Fitting an antibody to a muconolactone isomerase domain

Charged side chains are comfortable in water, and a binder that covers them has to replace what the water provides. That is the problem at this site on a muconolactone isomerase domain-containing protein from Actinomycetes. Acidic and basic residues sit among nonpolar ones, across helices, loops and strands.

The target sequence is: MRTMLVIHMDTQKASRMIDNNEMAQFMQSALERLRPEAAYFGPHGGARTAFVVIDLEEPSQLPSITEPFFSQLGATIEMFPVMTADDVRTGLQQLASS

The binder is an antibody Fv, which starts as: VH: QVQLVQSGAEVKKPGASVKVSCKASGYTFTDFPYHWVRQAPGQGLEWMGRIRAYLYRTKYAPRLQDRVTMTRDTSTSTVYMELSSLRSEDTAVYYCARLAVFLDGKDYWGQGTTVTVSS VL: DVVMTQSPLSLPVTLGQPASISCKSSQSYYYELRGDLLNWFQQRPGQSPRRLIYEASKRDSGVPDRFSGSGSGTDFTLKISRVEAEDVGVYYCMQERKNTDTFGQGTRLEIK

Backbone model:
């Protein structure tokens, strides 16, 4: 299932990783592990934030996906399903035929 | 010194199984997906499947999915490919590969493992 | 099923001259983050394959800049601006997809 992760980083922990030159490798390793469909980065709600779109195949994958962000970045994570324009088109067609 | 080292050559009879190992060193094993690719004598490359070591997620080529199994052992930094019900057309060199796109943008391949299936 | 078609299958080239290899996919595959998921590989005689290009046009680390990839959708091209003796081998395109990756049949590059 296509899932949006909104990853709000703790300011002090993220600043420490940046000061230690650790952030770039942390994020690149996370992207290799997750191989997301899309990823965007920017300030949101006063925190450094990552917006990452993944394919969540099973709920049991959540601890592995989220734990590095919790433990190393002190993150708060929001997650919710999302659709592409094609997904919306397909869903509206199905709704009309029911 | 990033390296993928594969197990040695094997000779098998039709109907047997083979399990090829690929040991990774010089980097964090679980950060990458691993691919298996084979090449029959005088032929091109055939993608067999991949395994994501971190999430333990596998995808197999449809032609092989009933006969191939890919596993990993994180304690030894090793991925495995097992092919069952061997046929003569499975005679090939089998490669493992790590194909990065975000972390260093560089590939690494094992040396290849020759599997010969003959009666 | 995705079919990858390379042309030519055999490419004799004079040293120092350019070379061009075409790859056509039966289906496009595009991701917002990564673009067109088309790769090019080189296999020198007696060696393991080596990736040259990923995401249609990005060179792998350590690949000489005489190699370039281009194209989008279903049509892709690998170019070598000046062929060197070490470029002898077989070149494969490969398209990544969500569930399956697919190689082309290969193009043999030889020095004539």

Binder residues are marked HC for the heavy chain or LC for the light chain, and unmarked residues belong to the target. Numbering runs sequentially along each chain and follows no antibody scheme. All structures and all shifts in binding are computed, and none has been checked by experiment. Each variant is made from, and compared with, the best design so far, called the incumbent.

1. What does HC Asp31Pro do in CDR-H1? The variant is predicted to bind far worse. The aspartate forms a salt bridge with Arg33 and a hydrogen bond with Ser29, both on a target helix. Proline can supply neither and also restricts the backbone. Either effect could matter, but the variant has no reliable modelled pose to inspect.

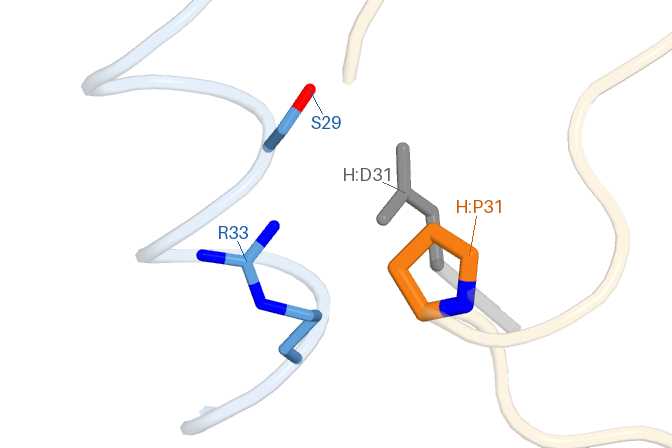
HC Asp31Pro is overlaid on the earlier pose, with the old side chain in gray, the new one in orange and target Ser29 and Arg33 in blue. Throughout, dashed lines are the polar contacts of just the one model drawn; the text follows the consensus of the predictions, so the two can differ.

2. How does HC Ala100Gly fare in CDR-H3? It is predicted to bind better and becomes the incumbent. Both residues only graze target Glu32 and Arg35, but elsewhere LC Glu32 gains a backbone-to-backbone hydrogen bond with Glu37. Glycine's small size or flexibility may let the neighboring loops settle against the target.

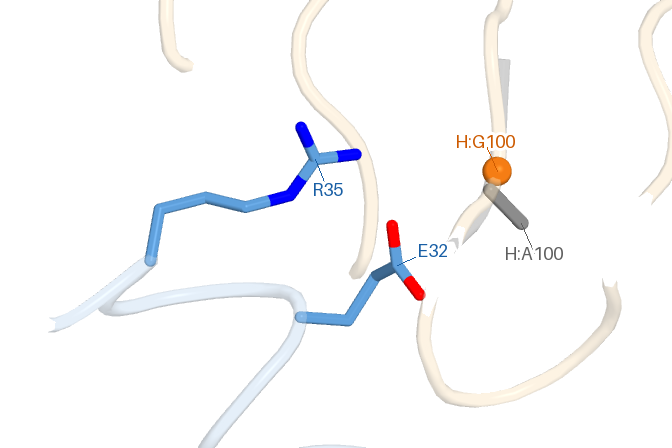
HC Ala100Gly is shown with target Glu32 and Arg35.

3. What about HC Asp31Asn, which swaps an acid for its amide? Predicted binding is far worse. Asparagine has nearly the same shape and could still hydrogen bond to Ser29, but it cannot form the salt bridge to Arg33. No dependable pose emerges, though this result and the proline together suggest that the negative charge matters.

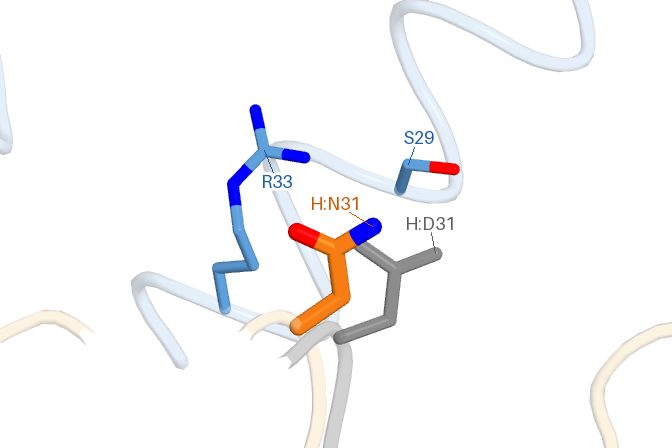
HC Asp31Asn is laid onto the earlier pose beside target Ser29 and Arg33.

4. What comes of HC Lys59Ile/LC Tyr31Thr, in CDR-H2 and CDR-L1? The pair is predicted to bind better, and both changes are carried forward. Isoleucine gives up the lysine's salt bridge to Glu57 and finds no lasting contact, while threonine rests against Glu37 as tyrosine does. These contacts do not explain the gain, and neither change can claim it alone.

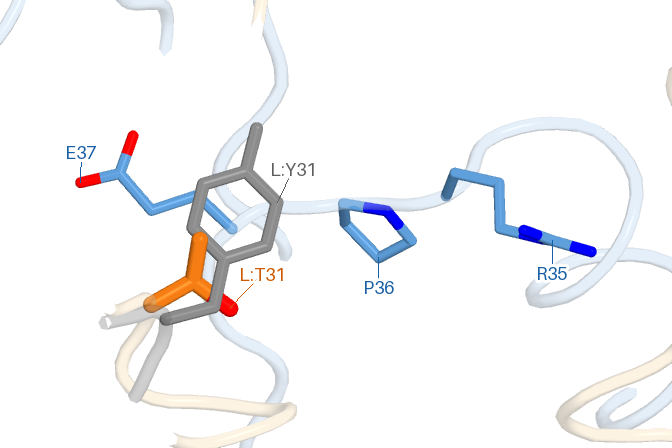
LC Tyr31Thr appears with target Arg35, Pro36 and Glu37.

5. What happens when HC Arg57Ser/LC Arg34Tyr replaces an arginine in each of those loops? This variant is predicted to bind far worse. Serine trades packing and a salt bridge with target Glu57 for a hydrogen bond. Tyrosine removes a positive charge near Arg35 and bonds to the backbone of Pro36. New packing appears at Gln28 and Tyr40, but Glu37 loses its contact with LC Thr31 and its backbone bond to LC Glu32. The pair alone cannot show which change is responsible.

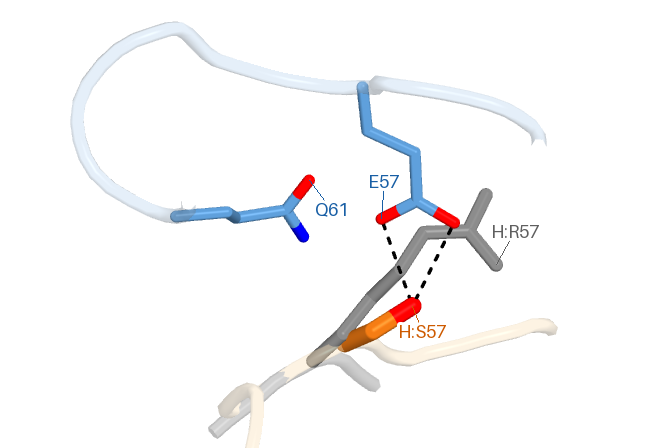
HC Arg57Ser is shown with target Glu57 and Gln61.

6. How does HC Gly100Tyr/LC Glu32Asp compare? It is predicted to bind far worse, and its placement is uncertain. In the incumbent, LC Glu32 pairs with the backbone of Glu37, lies against Ala38 and hydrogen bonds to Tyr40. The shorter aspartate may not reach Tyr40, or tyrosine may crowd the glycine's spot near target Glu32 and Arg35.

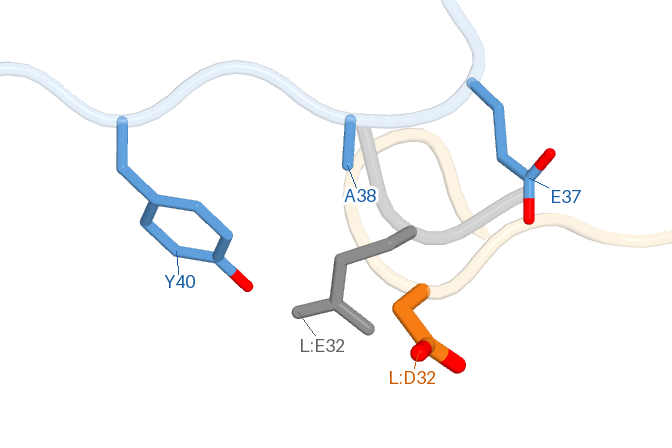
LC Glu32Asp is overlaid on the earlier pose with target Glu37, Ala38 and Tyr40.

7. What is the effect of LC Leu33Arg in CDR-L1? The prediction is far worse binding. Leucine packs against Pro36, Ala38 and Ala39 while its backbone bonds to that of Glu37. Arginine keeps the bond and the alanine contacts but loses Pro36, and LC Lys98 stops packing against Asp55. A long, charged side chain probably suits this small nonpolar patch poorly.

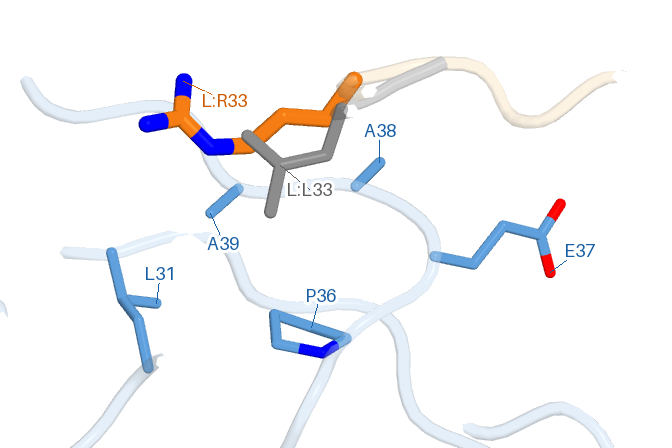
LC Leu33Arg is drawn with target Leu31, Pro36, Glu37, Ala38 and Ala39.

8. Where does HC Tyr54Leu, in CDR-H2, leave the design? It is predicted to bind worse. Leucine preserves the packing against Arg33 and Ser64 but loses the hydrogen bond to the Ser64 backbone. Tyrosine seems useful here because it offers both a broad ring and a polar tip.

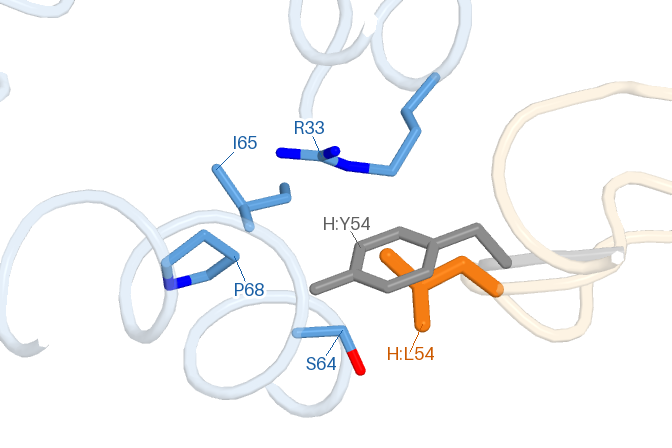
HC Tyr54Leu appears with target Arg33, Ser64, Ile65 and Pro68.

9. What if HC Tyr54Asp/HC Phe102Arg exchanges two rings for charges? Binding is predicted to be far worse, with no trustworthy pose. In the incumbent, the tyrosine covers Arg33 and Ser64, and the phenylalanine of CDR-H3 lies across Leu31, Glu32 and Arg35. Charged replacements probably sacrifice packing and cost more to bury, though their effects cannot be separated.

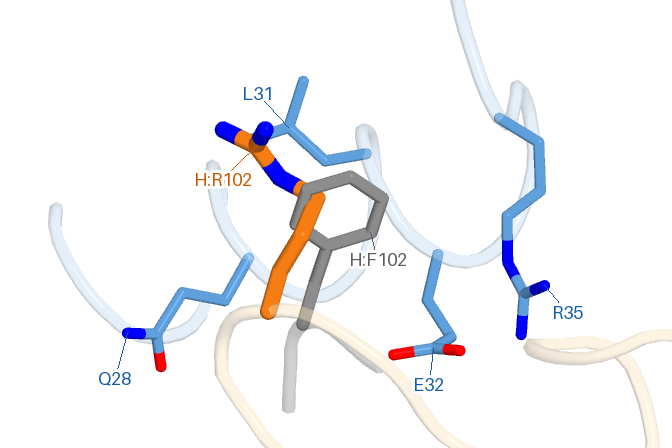
HC Phe102Arg is laid onto the earlier pose with target Gln28, Leu31, Glu32 and Arg35.

10. What does HC Leu99His do in CDR-H3? Predicted binding is about the same, so the incumbent keeps its leucine. Both residues hydrogen bond to Arg35 through their own backbone, which may be why the side chain makes little difference.

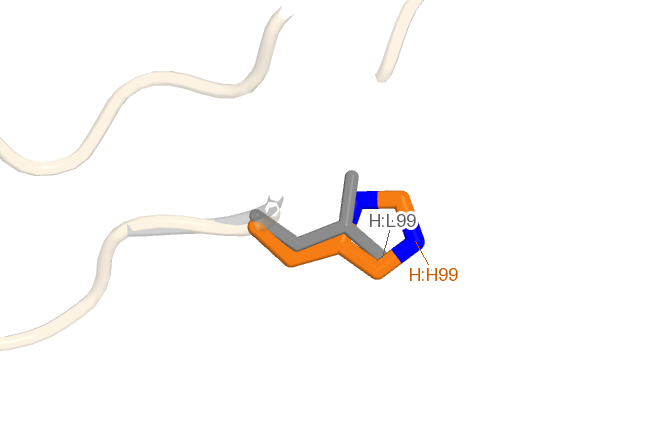
HC Leu99His is shown with no target residue near enough to draw.

11. How does an aromatic ring fare in LC Leu33Phe? The variant is predicted to bind far worse. Phenylalanine keeps all of leucine's contacts and adds Leu31, while HC Phe102 gains Gln28, so the contacts do not account for the loss. Since arginine also does badly here, the position may have little room for anything larger than leucine.

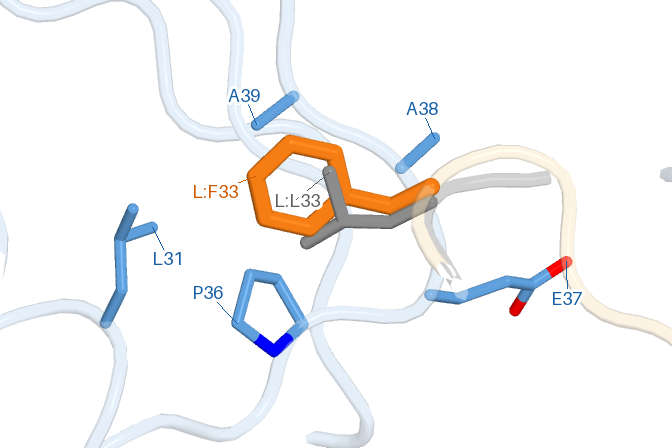
LC Leu33Phe is drawn with target Leu31, Pro36, Glu37, Ala38 and Ala39.

12. What does HC Arg57Ser do by itself? It is predicted to bind better and joins the incumbent. A hydrogen bond again replaces the salt bridge and packing at target Glu57, while HC Leu55 now meets Ile65 and HC Phe102 meets Gln28. The smaller residue may allow a closer fit nearby. Variant 5 differs only by LC Arg34Tyr, which ties that loss to the tyrosine swap, even though it removes an apparent charge repulsion.

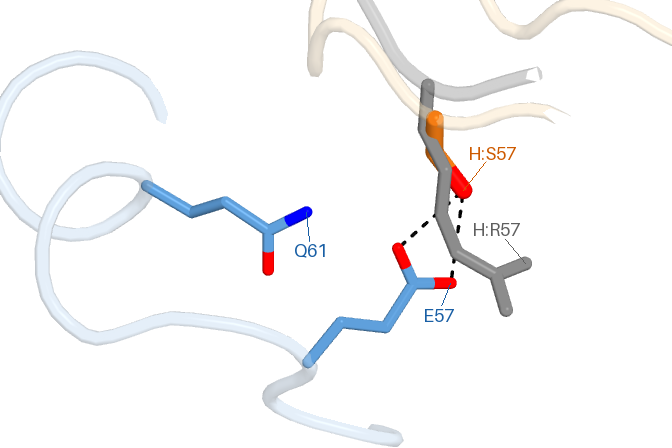
HC Arg57Ser appears beside target Glu57 and Gln61.

13. What follows from HC Thr30Asp in CDR-H1? The design is predicted to bind far worse and cannot be placed with confidence. Threonine only brushes Arg33, so its contacts offer little explanation. A second acid beside HC Asp31 may disturb the loop, or threonine may help hold its shape.

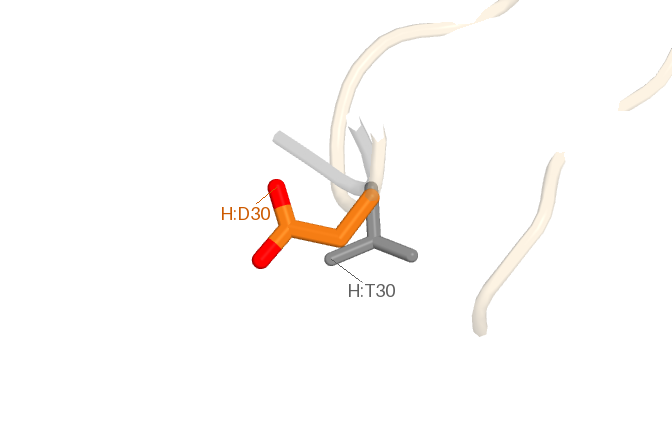
HC Thr30Asp is overlaid on the earlier pose, with no target residue close enough to draw.

14. How does CDR-H3 respond to HC Phe102Asp/HC Leu103Gly? Far worse binding is predicted, and the pose is unresolved. Between them, the original residues cover Gln28, Ser29, Leu31, Glu32 and Arg35, and both backbones hydrogen bond to target Glu32. The changes strip away nonpolar surface and put an acid near that glutamate, either of which could be costly.

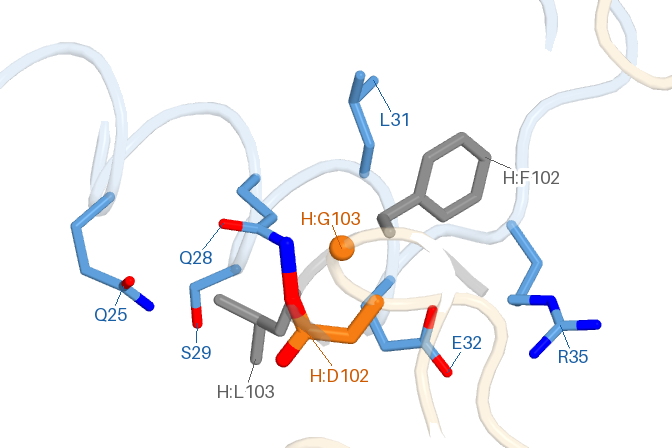
HC Phe102Asp/HC Leu103Gly is shown with target Gln25, Gln28, Ser29, Leu31, Glu32 and Arg35.

15. What happens when HC Ile59Lys restores the starting residue? The variant is predicted to bind about equally well, and isoleucine stays. Isoleucine has no stable contact, and lysine now only skims Glu57 without its earlier salt bridge. This hints that LC Tyr31Thr drives the gain in variant 4, although the nearby HC Arg57Ser makes the comparison imperfect.

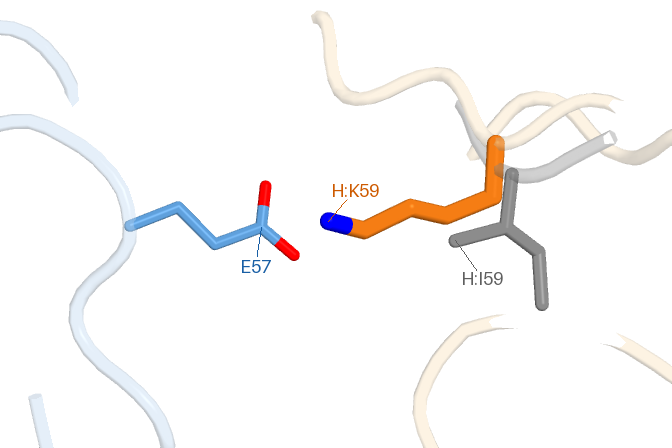
HC Ile59Lys appears with target Glu57.

16. What about HC Phe32His/HC Leu103Glu, spanning CDR-H1 and CDR-H3? This pair is predicted to bind far worse. Histidine rests on target Glu32 as phenylalanine does, but the new glutamate loses leucine's packing and backbone hydrogen bond and hardly reaches Gln28. The binder shifts, and HC Phe102 also leaves Gln28. Repulsion between the new acid and target Glu32 is a plausible cause, though histidine may contribute.

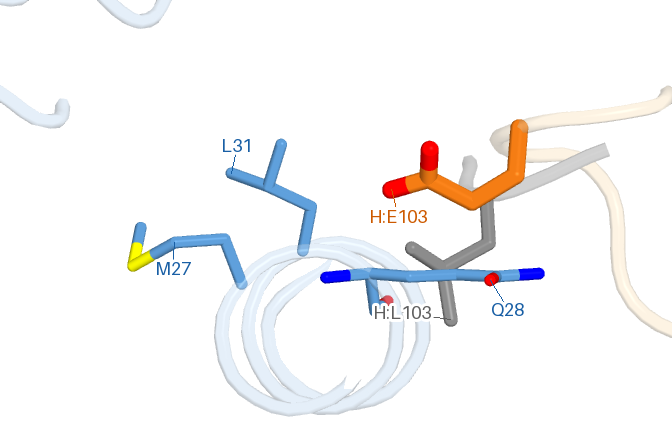
HC Leu103Glu is shown with target Met27, Gln28 and Leu31, the old binder laid onto the new pose.

17. How does HC Val101Asn fare in CDR-H3? It is predicted to bind far worse. Valine leans on Arg35 and hydrogen bonds through its backbone to target Glu32, whereas asparagine makes only glancing contact with that glutamate. HC Arg52 also loses its bond to the Leu34 backbone, and HC Leu55 parts from Ile65. The branched, nonpolar valine may support a loop shape on which CDR-H2 also depends.

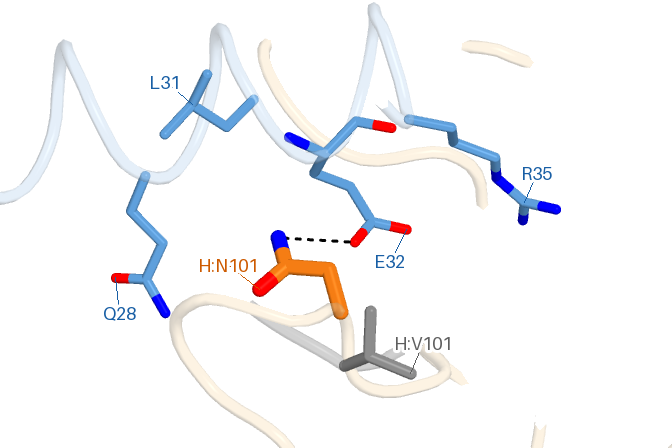
HC Val101Asn is drawn with target Gln28, Leu31, Glu32 and Arg35.

18. What is the effect of HC Leu55Ser in CDR-H2? Predicted binding is far worse, and no convincing pose is found. Leucine nestles against Leu34 and Ile65, nonpolar residues from two target helices. Serine is probably too small and polar to cover that patch.

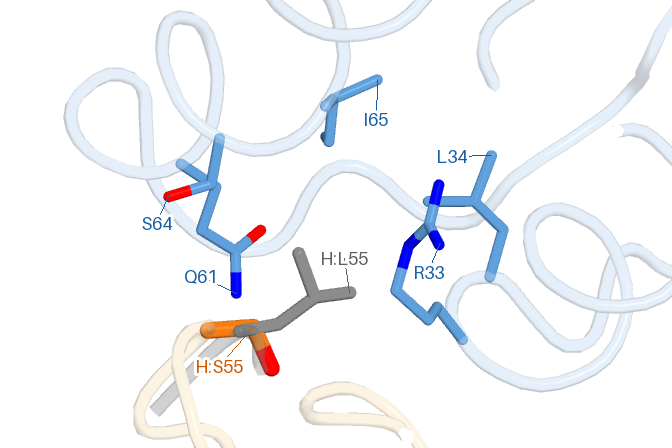
HC Leu55Ser is overlaid on the earlier pose with target Arg33, Leu34, Gln61, Ser64 and Ile65.

The best design overall is variant 12, which carries HC Arg57Ser/HC Lys59Ile/HC Ala100Gly/LC Tyr31Thr. It is predicted to bind far better than the start, and its interface is modelled with confidence.

Its sequence is: VH: QVQLVQSGAEVKKPGASVKVSCKASGYTFTDFPYHWVRQAPGQGLEWMGRIRAYLYSTIYAPRLQDRVTMTRDTSTSTVYMELSSLRSEDTAVYYCARLGVFLDGKDYWGQGTTVTVSS VL: DVVMTQSPLSLPVTLGQPASISCKSSQSYYTELRGDLLNWFQQRPGQSPRRLIYEASKRDSGVPDRFSGSGSGTDFTLKISRVEAEDVGVYYCMQERKNTDTFGQGTRLEIK

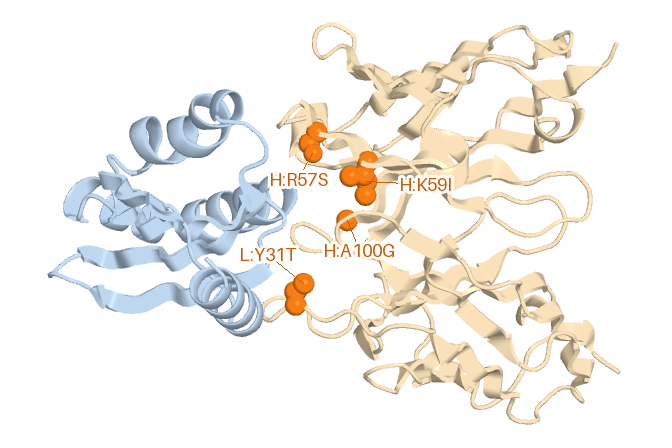
The whole final complex has the target in pale blue and the binder in pale orange, with side chains that differ from the start as orange spheres.

What does this target want from a binder? The predictions favor a CDR-H3 that meets charged residues with backbone hydrogen bonds and covers their surroundings with nonpolar side chains. HC Val101, HC Phe102 and HC Leu103 all bond to target Glu32 this way while packing along the stretch from Gln28 to Arg35. Glycine is preferred at HC 100, and HC 99 accepts leucine or histidine.

Around that core, the predictions favor an acid at HC 31 for Arg33, tyrosine at HC 54 for the Ser64 backbone, leucine at HC 55 for Leu34 and Ile65, and a small polar serine at HC 57. On the light chain, LC Glu32 and LC Leu33 pair with the target strand at Glu37, with leucine preferred to the larger residues tried, and LC Lys98 forms a salt bridge with Asp55.

The changes to avoid, by these predictions, are polar or charged replacements for the nonpolar contacts, loss of the acid at HC 31, aspartate at HC 30 and tyrosine at LC 34. Charge pairing alone is a poor guide here: the favored design gives up the starting salt bridges to Glu57 and keeps LC Arg34 close to the target's Arg35.